# Tuning a nanobody against a Bacteroidota helix-turn-helix protein

The starting design is a 122-residue nanobody (VHH) that lies against an HTH cro/C1-type domain-containing protein from Bacteroidota, using both its CDR loops and its framework.

Target sequence: MSKIKYNRIKTVLTEADKKNSDLAKYMKVHVITVSNWCTNTNQPSIQDLFKIAKFVNKDVRQLLVSTRPNDKSEN

Starting nanobody: QVQLQESGGGLVQPGGSLTLSCAASGYTSSILDSGWFRQAPGKENEGVAAINIKSGSTTYADSVKGRFTISRDNAKDTVYLRMNSLKPEDTAIYYCASRARPRGSGGGIFYWGQGTQVTVSS

Numbering runs sequentially along each chain, with no antibody scheme. Binder F37 and A50 cover the target's hydrophobic helix residues I46 and F50. In CDR3, R99 lies along target Q43, P44 and S45, while F110 nestles among target Q43, P44, I46, L49 and L64. All structures and binding effects here are computed, and confirming them would take experiments.

## Design 1: P102H and G108A

Put simply, these replacements are predicted to make the binder stick less tightly. H102 only grazes target I4 and Y6, where proline had no lasting contact, and A108 rests on target Q43. The binder shifts, however, losing the hydrogen bonds from R101 to target N42 and from G107 to target Q43. Binder E44 also approaches the like-charged target D59.

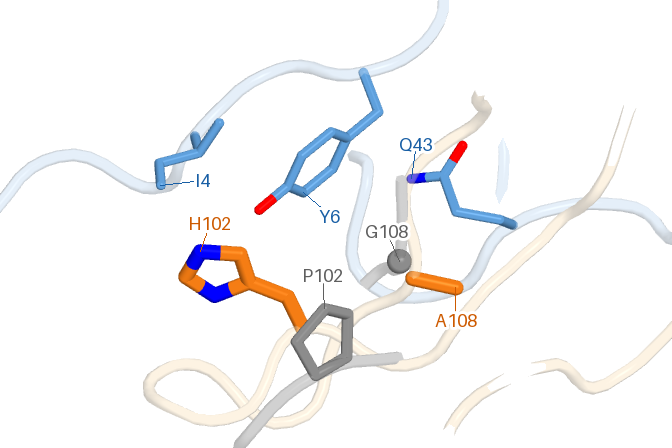
G108A and P102H near target I4, Y6 and Q43, with the old binder overlaid on the new pose (old side chains gray, new orange, target blue). Dashes in these pictures mark polar contacts in a single prediction; only those that persist from model to model count as bonds in the text.

## Design 2: P102H, G108A and I109H

After these replacements, the binder is expected to lose affinity relative to the starting design. Position 109 trades target K3 and K5 for a hydrogen bond to target Y6, and A108 meets target Q43, but H102 finds no steady partner. The shifted pose loses hydrogen bonds from binder R101, G107 and F110, which may outweigh the new one.

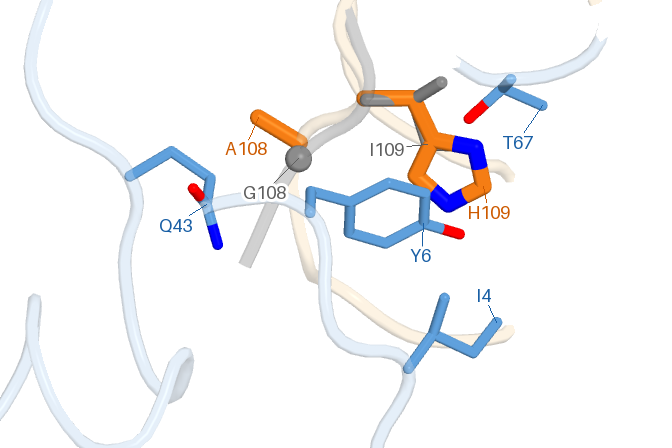
I109H and G108A near target I4, Y6, Q43 and T67, with the old binder overlaid on the new pose.

## Design 3: F110A

In the modelled complex, F110A is an affinity-reducing change. The ring reaches target Q43, P44, I46, L49 and L64, whereas alanine only brushes L64 and lacks the backbone hydrogen bond to target I4. The binder moves, suggesting that the ring anchors the starting pose.

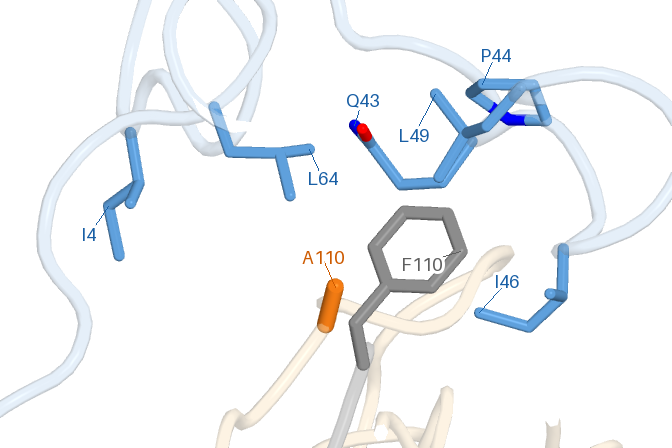
F110A among target I4, Q43, P44, I46, L49 and L64.

## Design 4: P102H, I109H and F110A

This combination is predicted to make the binder stick far less tightly. It removes both the F110 ring and the isoleucine lying against target K3 and K5. The binder cannot be placed reliably, so its new contacts are unknown.

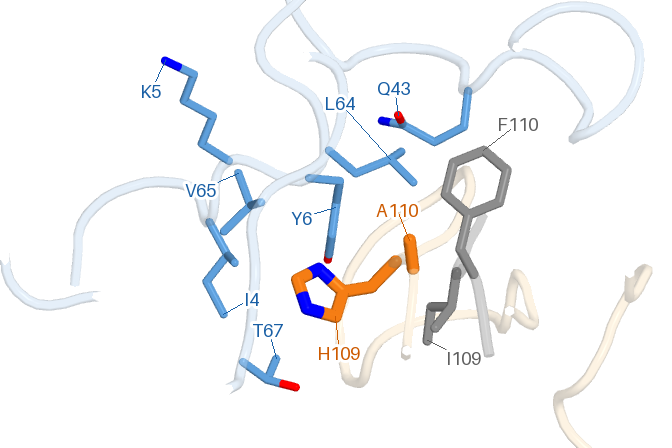
F110A and I109H near target I4, K5, Y6, Q43 and L64.

## Design 5: G108A and I109H

With this pair, computed affinity falls below that of the starting design. Position 109 gives up target K3 and K5, and both new residues merely skim target Q43. Backbone hydrogen bonds from binder G107 to target Q43 and from binder W112 to target S2 disappear, apparently with little compensation.

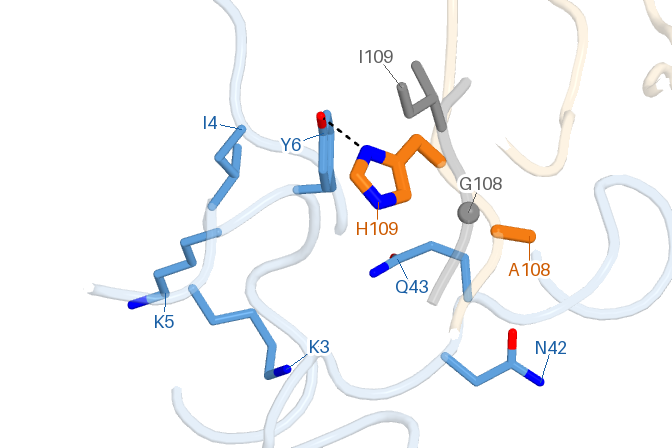
I109H and G108A near target K3, K5, Y6 and Q43.

## Design 6: Y111R

Y111R is modelled as an affinity-reducing replacement. Tyrosine lies against target K3, while arginine only brushes target T67 and P69 in a shifted pose. An aromatic ring plausibly suits a lysine neighbour better than another positive charge does. The starting sequence remains the working design.

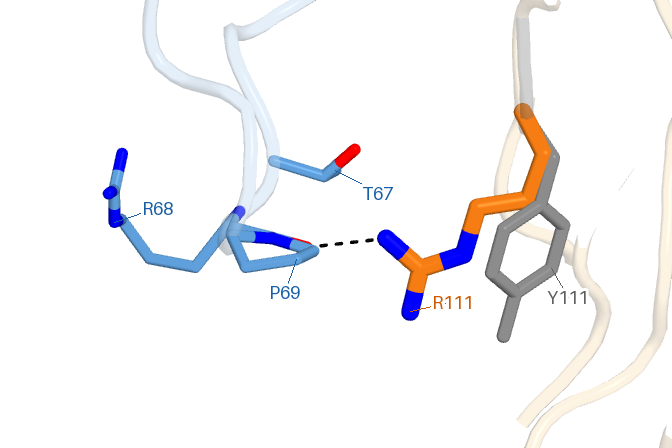
Y111R near target T67, R68 and P69, with the old binder overlaid on the new pose.

## Design 7: A97L, P102H and I109H

Together, these replacements are predicted to make the binder stick more tightly. Alanine at 97 hardly reaches target I46, but leucine covers I46 and F50, a good hydrophobic match. Both histidines lie against target Y6 and hydrogen-bond to it.

The pose shifts, bringing binder F37 and W112 onto target R61. The same histidines appear in the weaker designs 2 and 4, so L97 may help seat them, though no replacement is tested alone here. All three enter the working design.

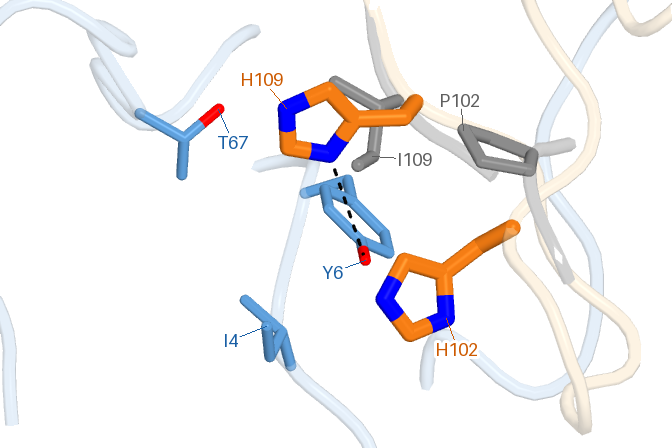
I109H and P102H near target I4, Y6 and T67, with the old binder overlaid on the new pose.

## Design 8: L97S, S98T and F110I

After these replacements, the binder shows a large predicted loss of affinity relative to the working design. No dependable pose emerges. Small, polar serine probably cannot cover target I46 and F50 as leucine does, but its effect cannot be separated from those of the branched residues at 98 and 110.

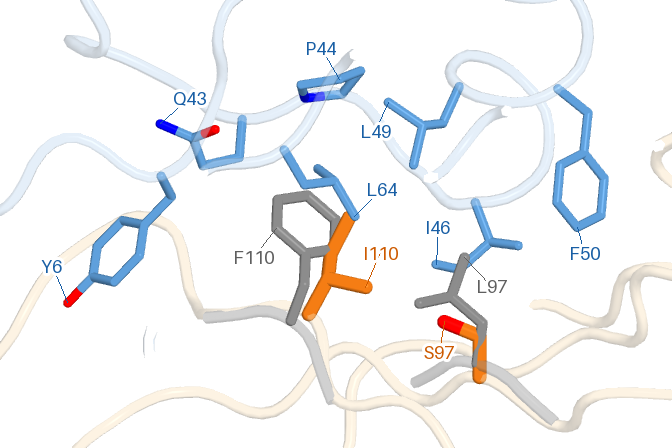
F110I and L97S near target Y6, I46, L49, F50 and L64, with the variant overlaid on the earlier design's pose.

## Design 9: I53L and F110A

In the modelled complex, this pair is an affinity-enhancing change. Position 53 has no lasting target contact either way. A110 keeps only target L64 from the ring's broad footprint, and binder E44 picks up target N57.

These contacts do not readily explain the gain, and neither replacement can take sole credit. The contrast with design 3 suggests that the ring becomes dispensable once L97 and the histidines support the interface. Both replacements are carried forward.

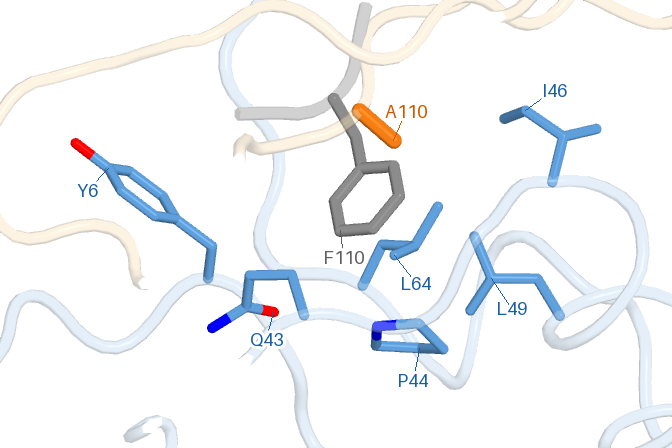
F110A among target Y6, Q43, P44, I46, L49 and L64.

## Design 10: L97F, S105M and H109Y

This set is expected to make the binder stick much less tightly. F97 keeps target I46 but exchanges F50 and V60 for L49 and L64. Position 105 moves from target Y6 to K3. Y109 spreads widely and hydrogen-bonds to the backbone of target P44, while binder R99 loses its bond there. The larger rings may be displacing better interactions than they supply.

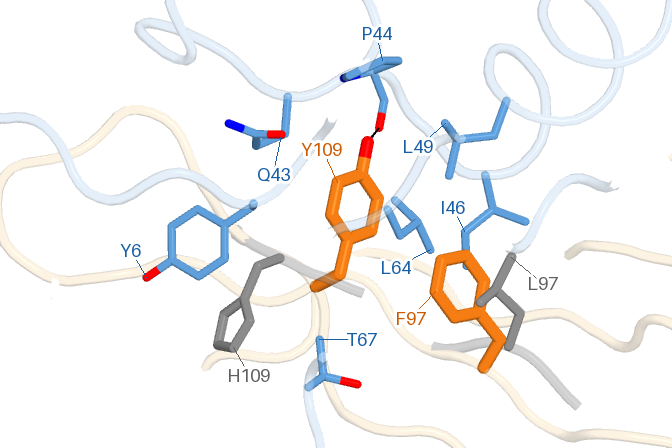
H109Y and L97F among target Y6, Q43, P44, I46, L49 and L64.

## Design 11: A50L, R103Y and G106R

With these replacements, computed affinity drops steeply, and there is no trustworthy pose to inspect. In the working design, A50 sits against target I46, R103 grazes target I4, and G106 shares a backbone hydrogen bond with target Q43. Crowding at 50 or lost flexibility at 106 could be responsible.

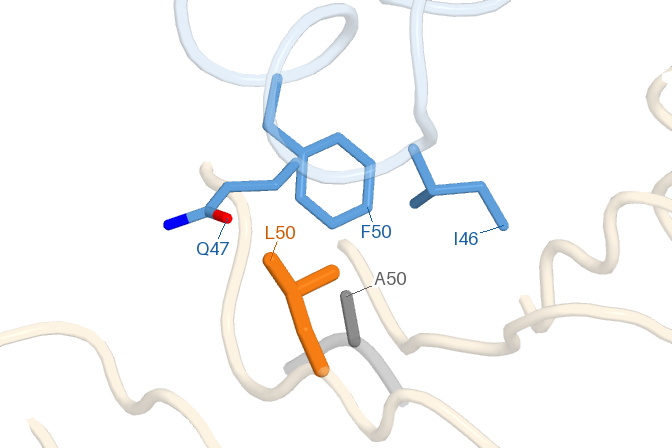
A50L beside target I46, Q47 and F50.

## Design 12: R99F, G104L and H109L

This variant is predicted to be strongly affinity-reducing. F99 touches target Y6, Q43 and I46, but its ring cannot reproduce arginine's hydrogen bond to the backbone of target P44. L109 only skims target Y6 and T67, where histidine sits snugly, and L104 finds no steady partner. Lost polar anchoring and a looser fit probably both contribute.

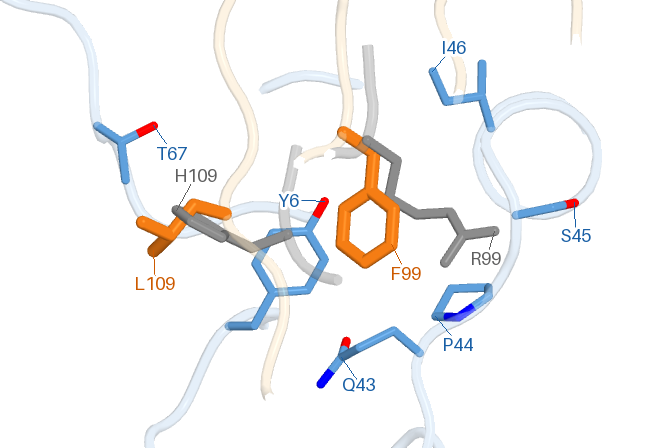
R99F and H109L near target Y6, Q43, P44, I46 and T67.

## Design 13: L97A and H109L

Put simply, this pair makes the modelled binder stick far less tightly. Shortening residue 97 abandons target I46, F50 and V60, while L109 keeps target Y6 but loses T67. The pose shifts, and binder N45 loses its hydrogen bonds to target D59 and V60. This fits an anchoring role for L97, although H109L may share the blame.

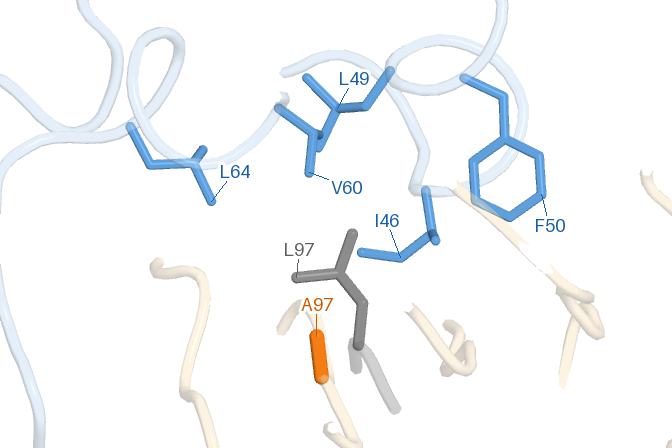
L97A among target I46, L49, F50, V60 and L64.

## Design 14: S105D

After S105D, predicted affinity is about level with the working design. Aspartate keeps serine's contact with target Y6 and adds a hydrogen bond to it, while binder N45 loses its bond to target D59. The two effects may cancel, and serine stays.

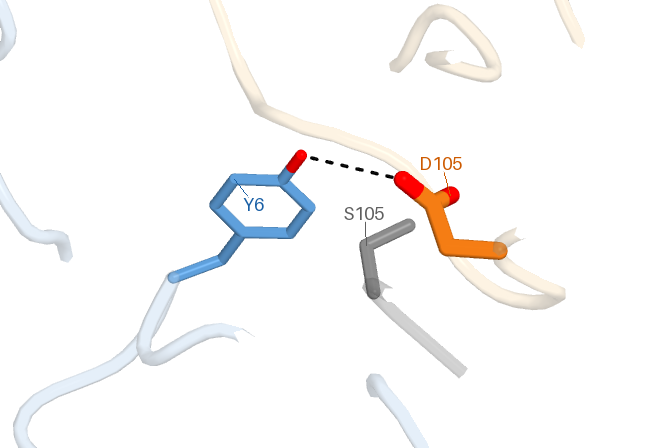
S105D beside target Y6.

## Design 15: G108A

For the computed complex, G108A is an affinity-enhancing change. Glycine scarcely reaches target Q43, whereas alanine settles against it with no contact lost elsewhere. The methyl group probably fills a small gap and may also steady the loop. In the weaker designs 1, 2 and 5, G108A comes with other replacements and on the starting background, so context likely matters. A108 joins the working design.

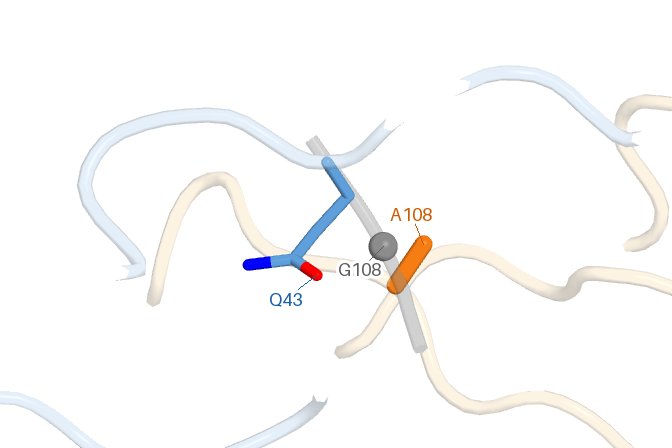
G108A beside target Q43.

## Design 16: R99T

R99T is predicted to make the binder stick much less tightly. Arginine stretches along target P44, S45 and I46 and hydrogen-bonds to the P44 backbone. Threonine retains only I46, and binder N45 also loses its bond to target D59. As a lone replacement, this argues strongly that position 99 needs reach together with a hydrogen-bond donor.

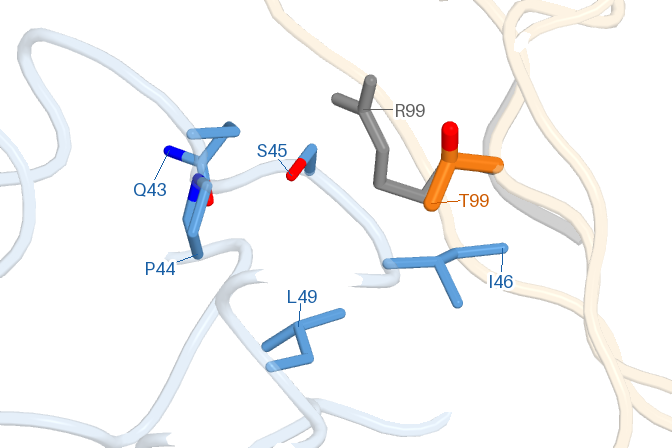
R99T near target Q43, P44, S45, I46 and L49.

## Design 17: S34T and L97M

After this pair, the binder is expected to show a large loss of affinity. Residue 34 only brushes target I46 either way, while M97 keeps I46 but lets go of target F50. Framework contacts around target R61 rearrange as well. Flexible methionine may fit this patch less well than branched leucine, though an effect of S34T cannot be excluded.

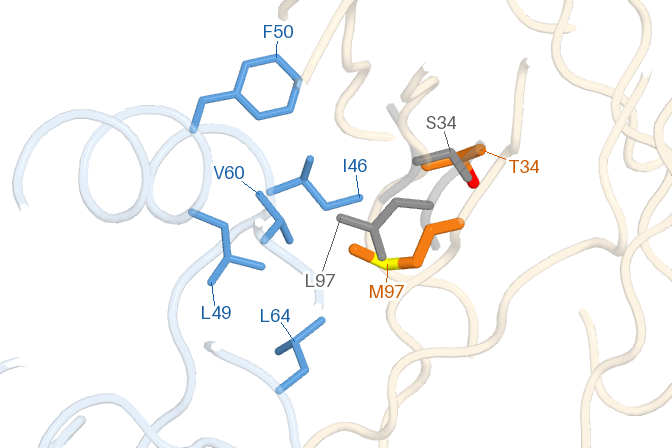
L97M and S34T near target I46, L49, F50, V60 and L64.

## Design 18: G35L, R99G and S105Y

This variant is modelled as strongly affinity-reducing, with no reliable placement on the target. It removes the arginine that bonds to target P44 and the serine that now bonds to target Y6, and adds bulk near target I46 and F50. Design 16 makes the loss of R99 a likely contributor.

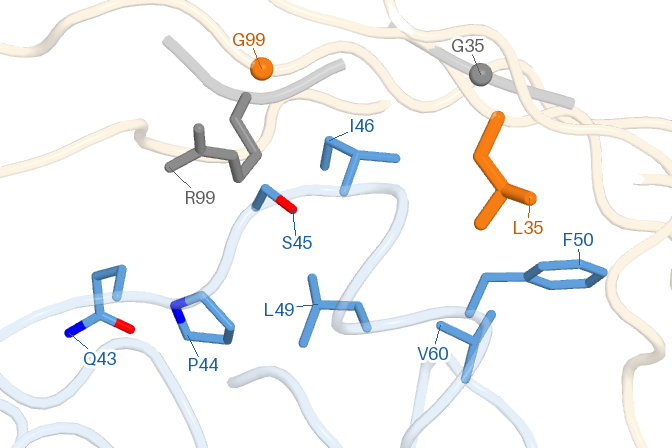
R99G and G35L near target P44, S45, I46 and F50.

## What this target wants from a binder

The best overall is design 15, which carries I53L, A97L, P102H, G108A, I109H and F110A. It is predicted to bind far better than the starting design, with a confidently modelled interface.

Final nanobody: QVQLQESGGGLVQPGGSLTLSCAASGYTSSILDSGWFRQAPGKENEGVAAINLKSGSTTYADSVKGRFTISRDNAKDTVYLRMNSLKPEDTAIYYCLSRARHRGSGGAHAYWGQGTQVTVSS

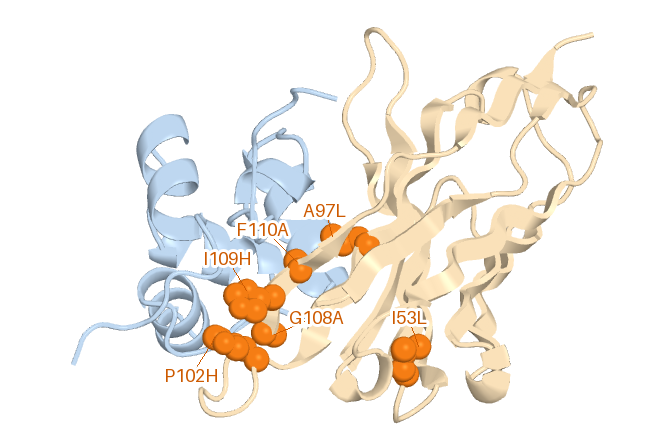
The whole final complex, with the target pale blue, the binder pale orange and side chains that differ from the start as orange spheres.

The predictions favor leucine at binder position 97, against target I46 and F50, and a long hydrogen-bond donor, arginine, at 99 to reach the backbone of target P44. Around target Y6 they favor polar partners: histidines at 102 and 109, with serine or aspartate at 105. In that setting, alanine suits position 108 against target Q43 and suffices at 110 against target L64.

The rest of the binder supports this core. D33 hydrogen-bonds to the backbone of target I46, N45 bonds to target D59 and V60, and the framework aromatics F37, Y95 and W112 gather around target R61.

The predictions most clearly discourage replacing R99. Every variant that replaces L97 or puts bulk at binder positions 35 or 50 also fares much worse, though always alongside other replacements. Finally, G108A and F110A each appear in both weaker and stronger predicted binders, so a replacement is worth retesting once the pose has changed.